# An antibody Fv against a DUF4268 protein

The binder covers a helical stretch, a neighbouring sheet and nearby loops of a DUF4268 domain-containing protein from Bacillota. This surface mixes acidic side chains with an arginine, a methionine and a pair of phenylalanines. All structures and binding effects here are computed, not measured, and may be mistaken.

Target sequence: MFFRKKADEEMLKFFWAWFEQNEEWIIATSKTDRMAVVNAVDEKLSPAFACYHVEIEFQLGYNDGHGEFFFFDLNKRALRKDAEKLASLMPAKLQQNWTFIIEH

Starting design: VH: DVQLKQSGSSLVQPSQSLSVTCTVSGFSLSRFNVHWVRQSPGKGLEWLGVIWYDGSTNYNAAFISRLSITKDNSKSQVFFKMNSLQARDTAIYYCARASNAGYTYFRLSYWGQGTSVTVSS VL: DIQVTQTPSSLSASLGGKVTITCKTSQDIKKYLAWYQHKPGKGPRLLIHYASTLRPGIPSRFSGSGSGRDYSFSISNLEPEDIATYYCLQQREGLTFGGGTKLEIK

This is the structural model for those sequences.
């Protein structure tokens, strides 16, 4: 019997809640120490994808009043489906300032 | 194949500027970050700074007053400029591509061949 | 500023032997530490990331361990190609290389 890999949805929701609560810090710190922001995002998001046994890949930046978050599916169909789930859980308020993009 | 190719060796007079061009292939500068590192006889390897996918930069505090990293995504080129060089800046200068992987985000997996810079005394 | 102290600064060892290099940091870096091999005329080569994870294609005779502020790197069954200078790199806050360890094989 083979079990299908699937991201932990509750951890995805916790990630977005954390991101929204800390958005001001993320924006401000991405200008002076983006490495700290990347580490914080990884600490909150990577646990949701532990089932894949691969490192998730992402990029983020905030420019001209707008944020970009790129999630890389690594050409893996299951991972892309979970990235779409992550996108669907993004709070509407964050979507006003941030674009979430799934890359190959 | 991911490759980073750097401009050749330089002899620089004291107080003058160094310019190094890093030309990349096998990946897009619009999605990946490029770091600069140098290796000197006295201090070994030192991280100098990074240019992010979106063109923003972070620099080592010791170099921030005299360092500028820019890029041209369409030419696949990253430009390193450092002003006010002195003898202690004699080193081999490298560009390197970081992985976008999470907790290993700063994994410098692909390196240029290096540019040897000698600052005459 | 996270300070990194790498020891020893040089090593001499026999073929087939084992060596161990250590890095200590001024703060807990939560395993955000990498190990690089650097040979003259070439760019540094990443061997290990996240303290203990071997990069694909790196021989298993290379290993890393540690947590908190104390990290170790070992090469077993030494081969002539292992003659190089080795560096650790902390990646928790900024990027700081250790001072390096020059390995010679007698």
């Amino acid at each position: 019997m083979f079990f299908r890999k699937k991201a932990d949805e509750e951890m995805l929701k916790f990630f977005w809640a954390w991101f929204e609560q800390n958005e001001e810090w993320i924006i401000a710190t991405s200008k002076t120490d983006r490495m700290a922001v990347v580490n914080a995002v990884d600490e909150k998001l990577s646990p949701a994808f532990a089932c894949y046994h691969v490192e998730i890949e992402f990029q983020l930046g905030y420019n001209d009043g707008h944020g970009e978050f790129f999630f890389f599916d690594l050409n893996k169909r299951a991972l892309r489906k979970d990235a779409e789930k992550l996108a669907s859980l993004m709070p509407a308020k964050l979507q006003q300032n941030w674009t979430f993009i799934i890359e190959h | 194949d991911v490759q980073l190719k750097q401009s050749g060796s330089s002899l620089v007079q004291p107080s003058q500027s160094l310019s190094v061009t890093c030309t990349v292939s096998g990946f897009s500068l619009s999605r990946f970050n490029v770091h600069w590192v140098r290796q000197s006889p006295g201090k070994g390897l030192e991280w100098l700074g990074v240019i992010w996918y979106d063109g923003s930069t972070n620099y080592n505090a010791a170099f921030i007053s005299r360092l500028s990293i820019t890029k041209d995504n369409s030419k696949s080129q990253v430009f390193f400029k450092m002003n006010s060089l002195q003898a202690r800046d004699t080193a081999i200068y490298y560009c390197a591509r970081a992985s976008n992987a999470g907790y290993t985000y700063f994994r410098l997996s692909y390196w240029g061949q290096g540019t040897s810079v000698t600052v005459s005394s | 500023d996270i300070q990194v102290t790498q020891t020893p600064s040089s090593l001499s060892a026999s073929l087939g032997g084992k060596v161990t290099i250590t890095c200590k940091t001024s703060q807990d870096i939560k395993k955000y530490l990498a190990w690089y091999q650097h040979k003259p005329g070439k760019g540094p080569r990443l061997l290990i990331h996240y303290a203990s994870t071997l990069r694909p294609g790196i021989p298993s005779r290379f290993s890393g361990s540690g947590s908190g502020r104390d990290y170790s790197f070992s090469i077993s069954n030494l081969e002539p190609e292992d003659i190089a200078t080795y560096y650790c790199l902390q990646q928790r806050e900024g990027l700081t290389f250790g001072g390096g360890t020059k390995l010679e094989i007698k």

The prefixes H: and L: mark the binder's heavy and light chains, and unprefixed residues belong to the target. Numbering is sequential along each chain. Each round is compared with the working design, the best so far.

## CDR-H2 and the base of CDR-H3

Problem: In CDR-H2, H:Asp54 forms a salt bridge with Arg34 and a hydrogen bond with Asn63. Is the H:D54L variant predicted to bind more strongly?

Solution: No, it is predicted to be much weaker. The leucine finds no lasting partner, and the binder shifts, bringing H:Ser99 to Glu55 and H:Tyr105 to Met35. Those gains apparently cannot replace the charge pairing.

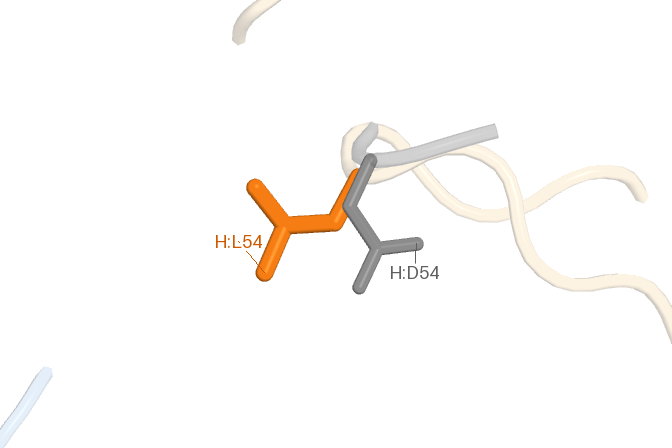
H:D54L, with the old binder laid onto the new pose, shows the old side chain in gray and the new in orange, while target residues, blue in these close-ups, are too distant to appear. The close-ups each come from a single predicted structure, whose polar contacts are dashed; the text goes by what most predictions agree on, which may be fewer bonds.

Problem: H:Phe106 in CDR-H3 rests against Met35. Does H:F106Y reduce the predicted affinity?

Solution: Yes, sharply. Tyrosine still meets Met35, so the contacts leave the drop unexplained. Its hydroxyl may be awkward to accommodate.

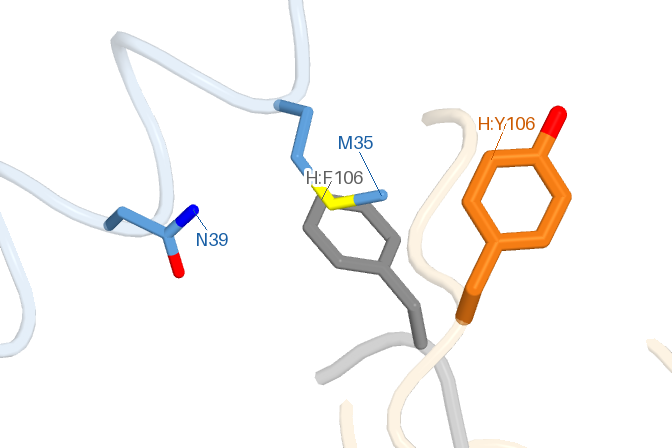
H:F106Y is shown with Met35 and Asn39.

Problem: H:Tyr53 lies across Gln59, Leu60, Gly61 and Phe70, hydrogen bonding to Glu68 and the Gly61 backbone. H:Ala101 has no steady partner, and H:Phe106 touches Met35. Is H:Y53N/H:A101V/H:F106L expected to increase affinity?

Solution: No, a large decrease is expected, and the binder cannot be placed reliably. Losing the tyrosine's broad footprint is a plausible cause, though the swaps are not separated.

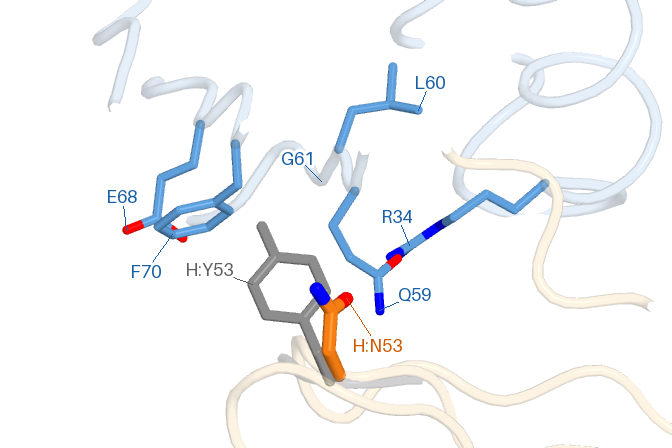
H:Y53N, overlaid on the earlier pose, is shown with Gln59, Gly61, Glu68 and Phe70.

Problem: H:Phe106 touches Met35, H:Arg107 pairs with Glu55, and L:Gln91 in CDR-L3 has no steady contact. Does H:F106L/H:R107H/L:Q91V push predicted affinity up or down?

Solution: Up, and this variant becomes the working design. Neither new heavy-chain residue holds the target, L:Val91 grazes Met35 and Asn39, and L:Lys30 gains a salt bridge with Glu43. The light chain may settle better against the helix, but no single swap can take the credit.

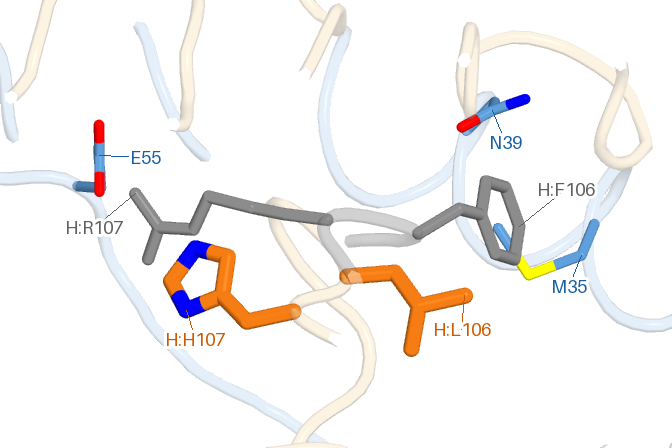
H:R107H and H:F106L are shown with Met35, Asn39 and Glu55.

## The tip of CDR-H3 and the sheet

Problem: In the working design, H:Tyr103 leans on Val38 and makes a backbone-to-backbone hydrogen bond with Phe58. Does H:Y103F cost any predicted binding?

Solution: Yes, a great deal, and no trustworthy pose emerges. Only a hydroxyl is removed, and the tyrosine's contacts do not explain why that matters so much.

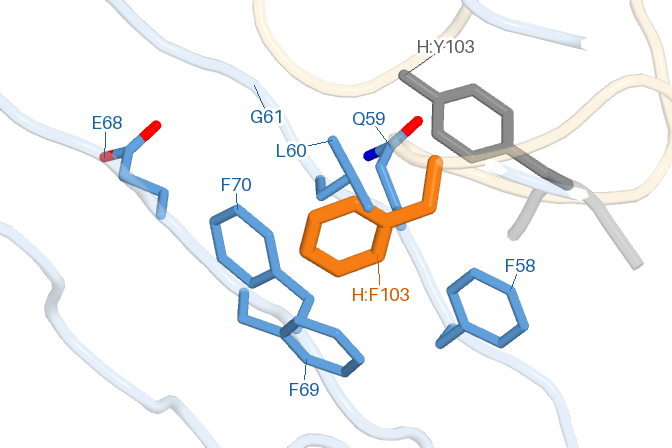
H:Y103F, overlaid on the earlier pose, is shown with Phe58, Gln59, Leu60 and Glu68.

Problem: H:Asp54 now engages Arg34 and the Tyr62 backbone, while H:Tyr103 meets Val38 and Phe58. L:Arg92 pairs with Glu43 and bonds to Asn39 through its backbone. Is H:D54L/H:Y103K/L:R92T a stronger binder in the model?

Solution: No, it is modelled as far weaker, with its placement uncertain. Both swaps that remove salt bridges are suspects, and H:D54L has already done badly alone.

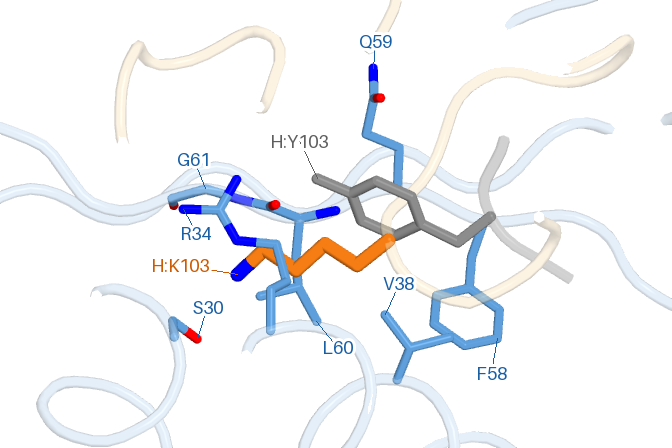
H:Y103K, overlaid on the earlier pose, is shown with Arg34, Val38, Phe58 and Gln59.

Problem: H:Gly102 only brushes Glu57, Phe58, Gln59 and Phe72. Does H:G102D lower the computed affinity?

Solution: Yes, greatly. The aspartate presses against Glu57, Phe58 and Phe72, and H:Tyr53 loses Leu60. Repulsion from Glu57 probably outweighs the new contacts of L:Tyr32 with Asp42 and L:Thr53 with Glu55.

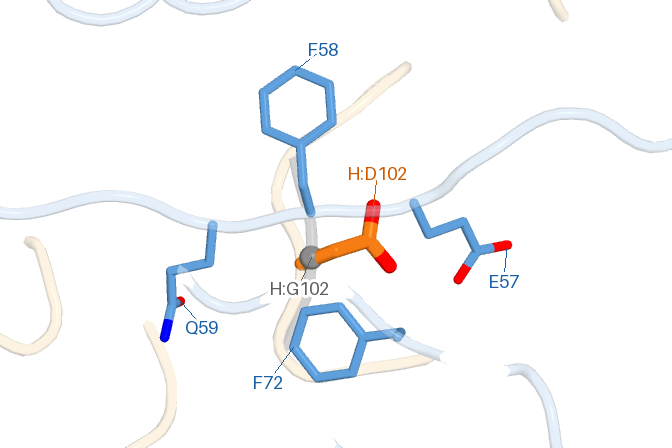
H:G102D is shown with Glu57, Phe58, Gln59 and Phe72.

Problem: H:Asn33 in CDR-H1 hydrogen bonds to Gln59. H:Asn100 lightly touches Glu57, as L:Tyr50 does Glu55. Should we expect H:N33E/H:N100L/L:Y50F to raise affinity?

Solution: No, a steep fall is expected. H:Glu33 keeps the Gln59 bond and H:Leu100 lies against Glu57, but L:Phe50 loses contact and the pose shifts. Extra negative charge and a greasy side chain may both suit this acidic sheet poorly.

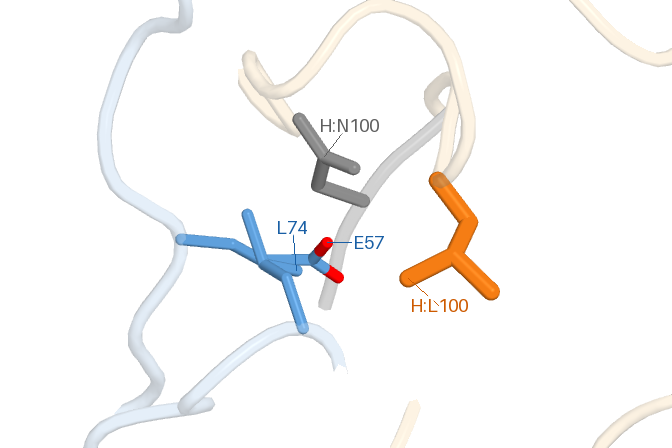
H:N100L, with the old binder laid onto the new pose, is shown with Glu57 and Leu74.

Problem: H:Tyr53 still spans Gln59 to Gly61 and Phe70, bonding to Gly61 and Glu68. Which way does H:Y53I move predicted affinity?

Solution: Far down, and the model cannot settle on a pose. Isoleucine is hydrophobic, but it lacks the flat ring and hydroxyl that seem to fit this site.

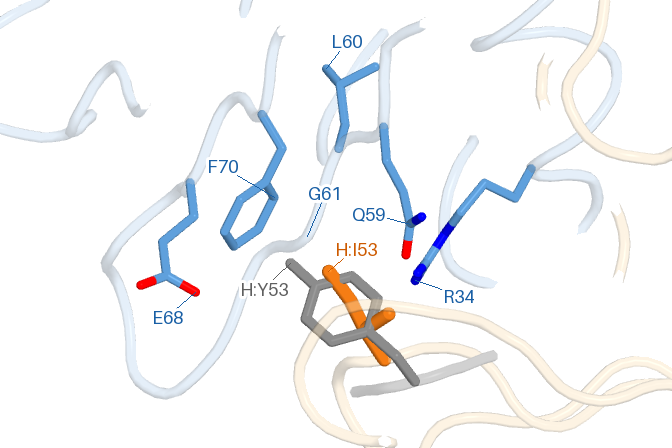
H:Y53I is shown with Gln59, Gly61, Glu68 and Phe70.

Problem: With the same H:Tyr53 contacts at stake, does H:Y53A cost anything in modelled binding?

Solution: Yes, the predicted loss is large, again without a reliable pose. Since a small replacement fares like a branched one, the likely cause is the missing tyrosine.

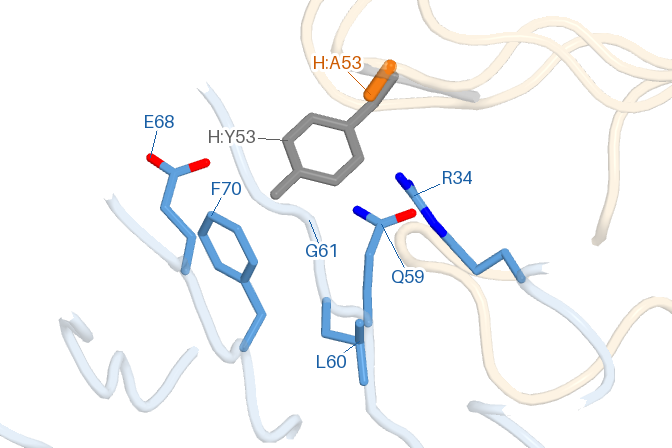
H:Y53A, overlaid on the earlier pose, is shown with Gln59, Gly61, Glu68 and Phe70.

Problem: H:Tyr103 touches Val38 and bonds to the Phe58 backbone. Is the H:Y103G variant predicted to be a stronger binder?

Solution: Yes, stronger, and the swap joins the working design. Glycine merely skims Met35, but the H:Ala101 backbone gains a hydrogen bond to Gln59, and H:Asp54 trades Tyr62 for Asn63. Removing the side chain may let the loop reseat on the sheet, an option phenylalanine would not offer.

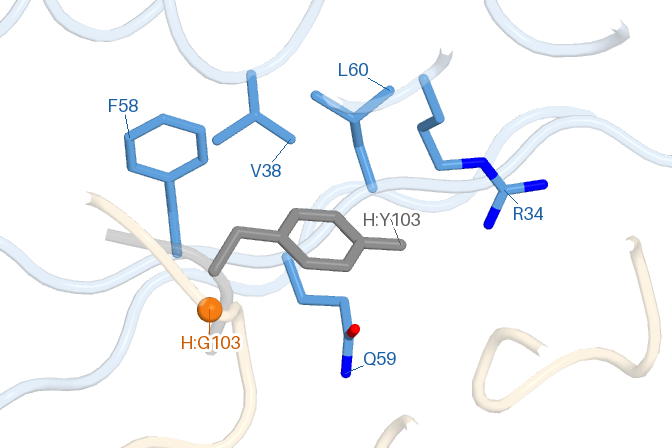
H:Y103G is shown with Arg34, Val38, Phe58 and Gln59.

## The rim and the helix

Problem: H:Arg31 bonds to the His104 backbone and, through its own backbone, to Gln59. H:Asn100 touches Glu57, while H:Tyr105 rests on Asp42 and Glu55 and hydrogen bonds to Asp42. Does H:R31F/H:N100T/H:Y105F reduce predicted affinity?

Solution: Yes, by a wide margin. H:Phe31 keeps the Gln59 bond and meets Phe70, Phe72 and Glu103, and H:Thr100 stays on Glu57. H:Phe105, however, only grazes Glu55. Losing the bonds to Asp42 and His104 may outweigh the added packing.

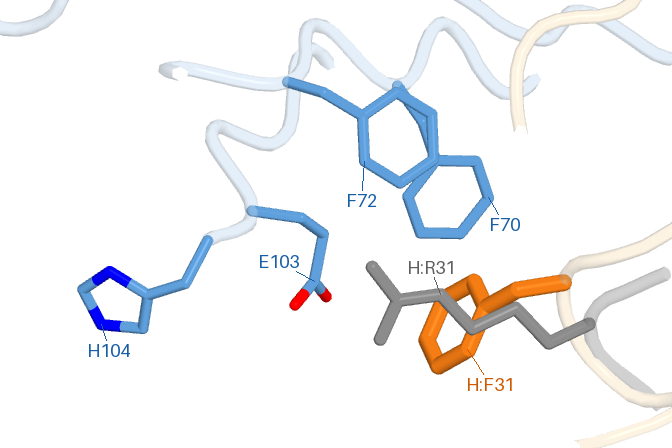
H:R31F is shown with Phe70, Phe72, Glu103 and His104.

Problem: H:Leu106 sits lightly against Met35, and L:Thr53 against Glu55. L:Arg92 holds Asn39 and Glu43. Is H:L106Q/L:T53L/L:R92L expected to increase affinity?

Solution: No, a large decrease is expected. H:Gln106 lies against Met35, L:Leu53 loses contact, and L:Leu92 keeps only the backbone bond to Asn39. The Glu43 salt bridge disappears, as does the bond from H:Tyr105 to Asp42, which suggests a looser hold on the helix.

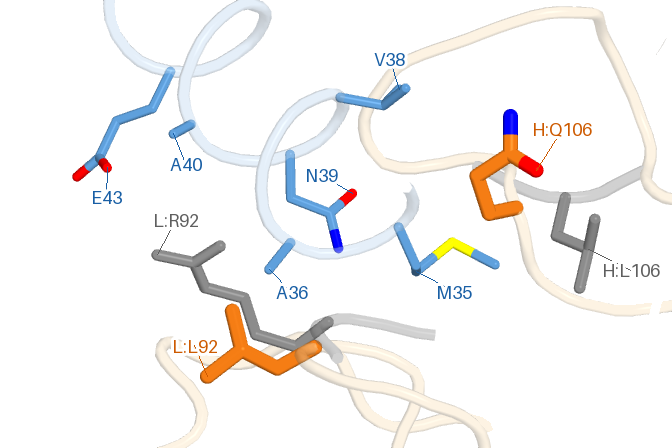
L:R92L and H:L106Q are shown with Met35, Asn39 and Glu43.

Problem: H:Arg31 bonds to Gln59 and His104, H:Ala101 bonds to Gln59 and touches Phe72, and H:Gly103 skims Met35. Does H:R31Q/H:A101F/H:G103P send predicted affinity up or down?

Solution: Neither, it seems, so the working design stays. H:Gln31 keeps only the Gln59 bond. H:Phe101 meets Phe72 and Leu74 while its backbone bonds to Glu57, and H:Pro103 rests on Val38 and Gln59. Gains and losses may cancel.

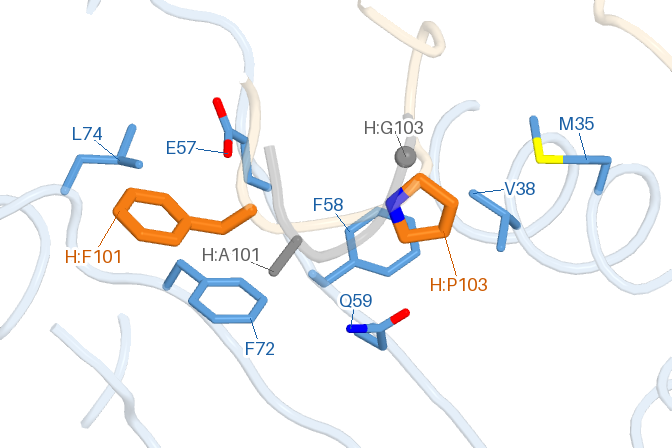
H:A101F and H:G103P are shown with Val38, Glu57, Gln59, Phe72 and Leu74.

Problem: The framework residue L:His49 lies against Glu55 and hydrogen bonds to it. Does L:H49K cost any predicted binding?

Solution: Yes, a lot. Lysine forms a salt bridge with Asp42 instead, and H:Tyr105 loses its hold on that residue. The new charge pair appears to displace better interactions.

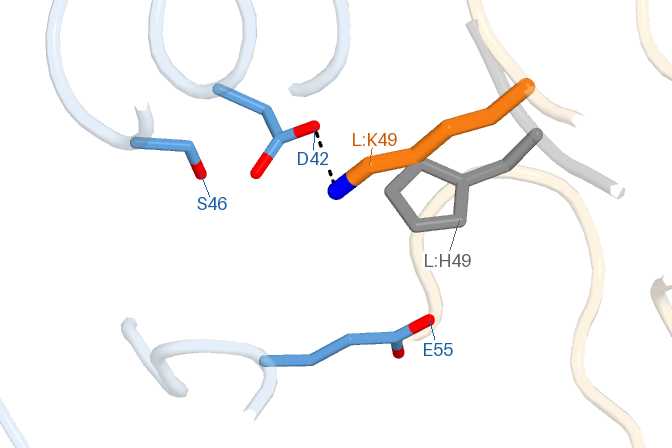
L:H49K, with the old binder laid onto the new pose, is shown with Asp42, Ser46 and Glu55.

Problem: H:Trp52 lies against Arg34 and Met35, H:Asp54 holds Arg34 and Asn63, and L:Arg92 holds Asn39 and Glu43. Is H:W52L/H:D54N/L:R92Y modelled as a stronger binder?

Solution: No, as a much weaker one. The binder adopts a different pose in which none of the new residues has a steady partner, probably because it loses anchors along the helix together.

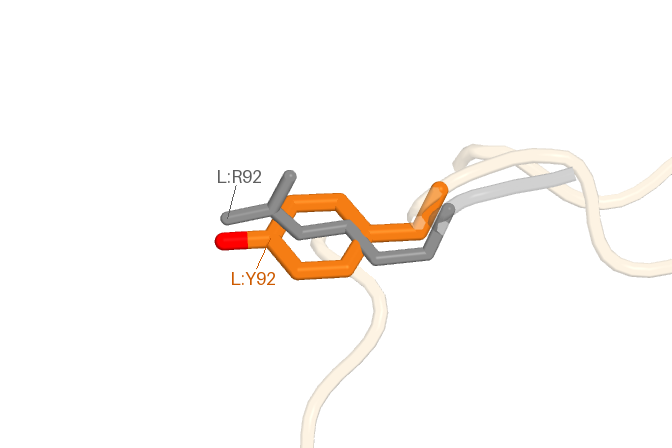
L:R92Y is shown with the old binder laid onto the new pose and no target residue near enough to draw.

Problem: H:Asp54 engages Arg34 and Asn63, H:Asn100 touches Glu57, and H:Tyr105 meets Asp42 and Glu55. Does H:D54V/H:N100G/H:Y105N reduce the expected affinity?

Solution: Yes, severely, and no dependable pose remains. The blame cannot be divided, though the result fits the earlier losses in variants lacking H:Asp54 or H:Tyr105.

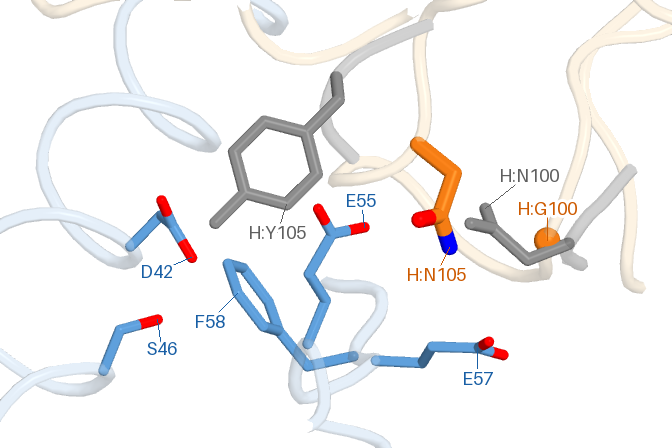
H:Y105N and H:N100G, overlaid on the earlier pose, are shown with Asp42, Glu55 and Glu57.

## The whole interface

The best design carries H:Y103G/H:F106L/H:R107H/L:Q91V. It is predicted to bind far better than the start, with a confidently modelled interface.

Final design: VH: DVQLKQSGSSLVQPSQSLSVTCTVSGFSLSRFNVHWVRQSPGKGLEWLGVIWYDGSTNYNAAFISRLSITKDNSKSQVFFKMNSLQARDTAIYYCARASNAGGTYLHLSYWGQGTSVTVSS VL: DIQVTQTPSSLSASLGGKVTITCKTSQDIKKYLAWYQHKPGKGPRLLIHYASTLRPGIPSRFSGSGSGRDYSFSISNLEPEDIATYYCLQVREGLTFGGGTKLEIK

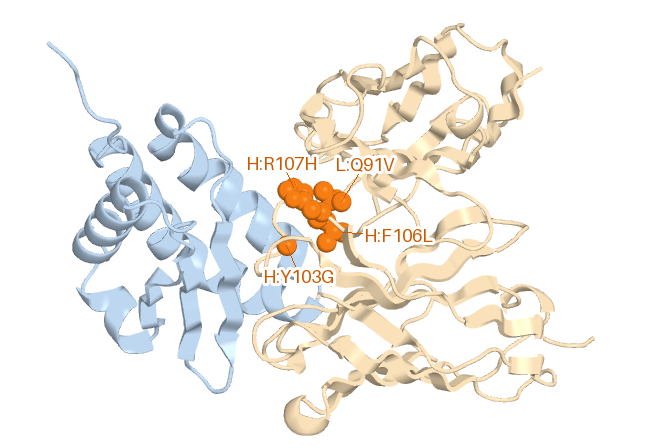
The final complex shows the target in pale blue, the binder in pale orange and the changed side chains as orange spheres.

On the sheet, the predictions favor H:Tyr53, whose ring and hydroxyl suit the patch formed by Gln59 to Gly61, Glu68 and Phe70. Beside it, they favor the acidic H:Asp54 facing Arg34. Both preferences rest on single swaps, as do those for glycine at H:102 and H:103 and for histidine over lysine at L:49.

Along the helix, the favored design places H:Trp52 against Arg34 and Met35, the H:Tyr105 hydroxyl at Asp42, and the positive L:Lys30 and L:Arg92 at Glu43. These rest on combined swaps or modelled contacts alone, so they are less certain.

The predictions argue against an acid beside Glu57, phenylalanine at H:103, tyrosine at H:106, and a new salt bridge that disrupts existing contacts. They favor keeping the polar anchors while giving the tip of CDR-H3 room to lie against the sheet.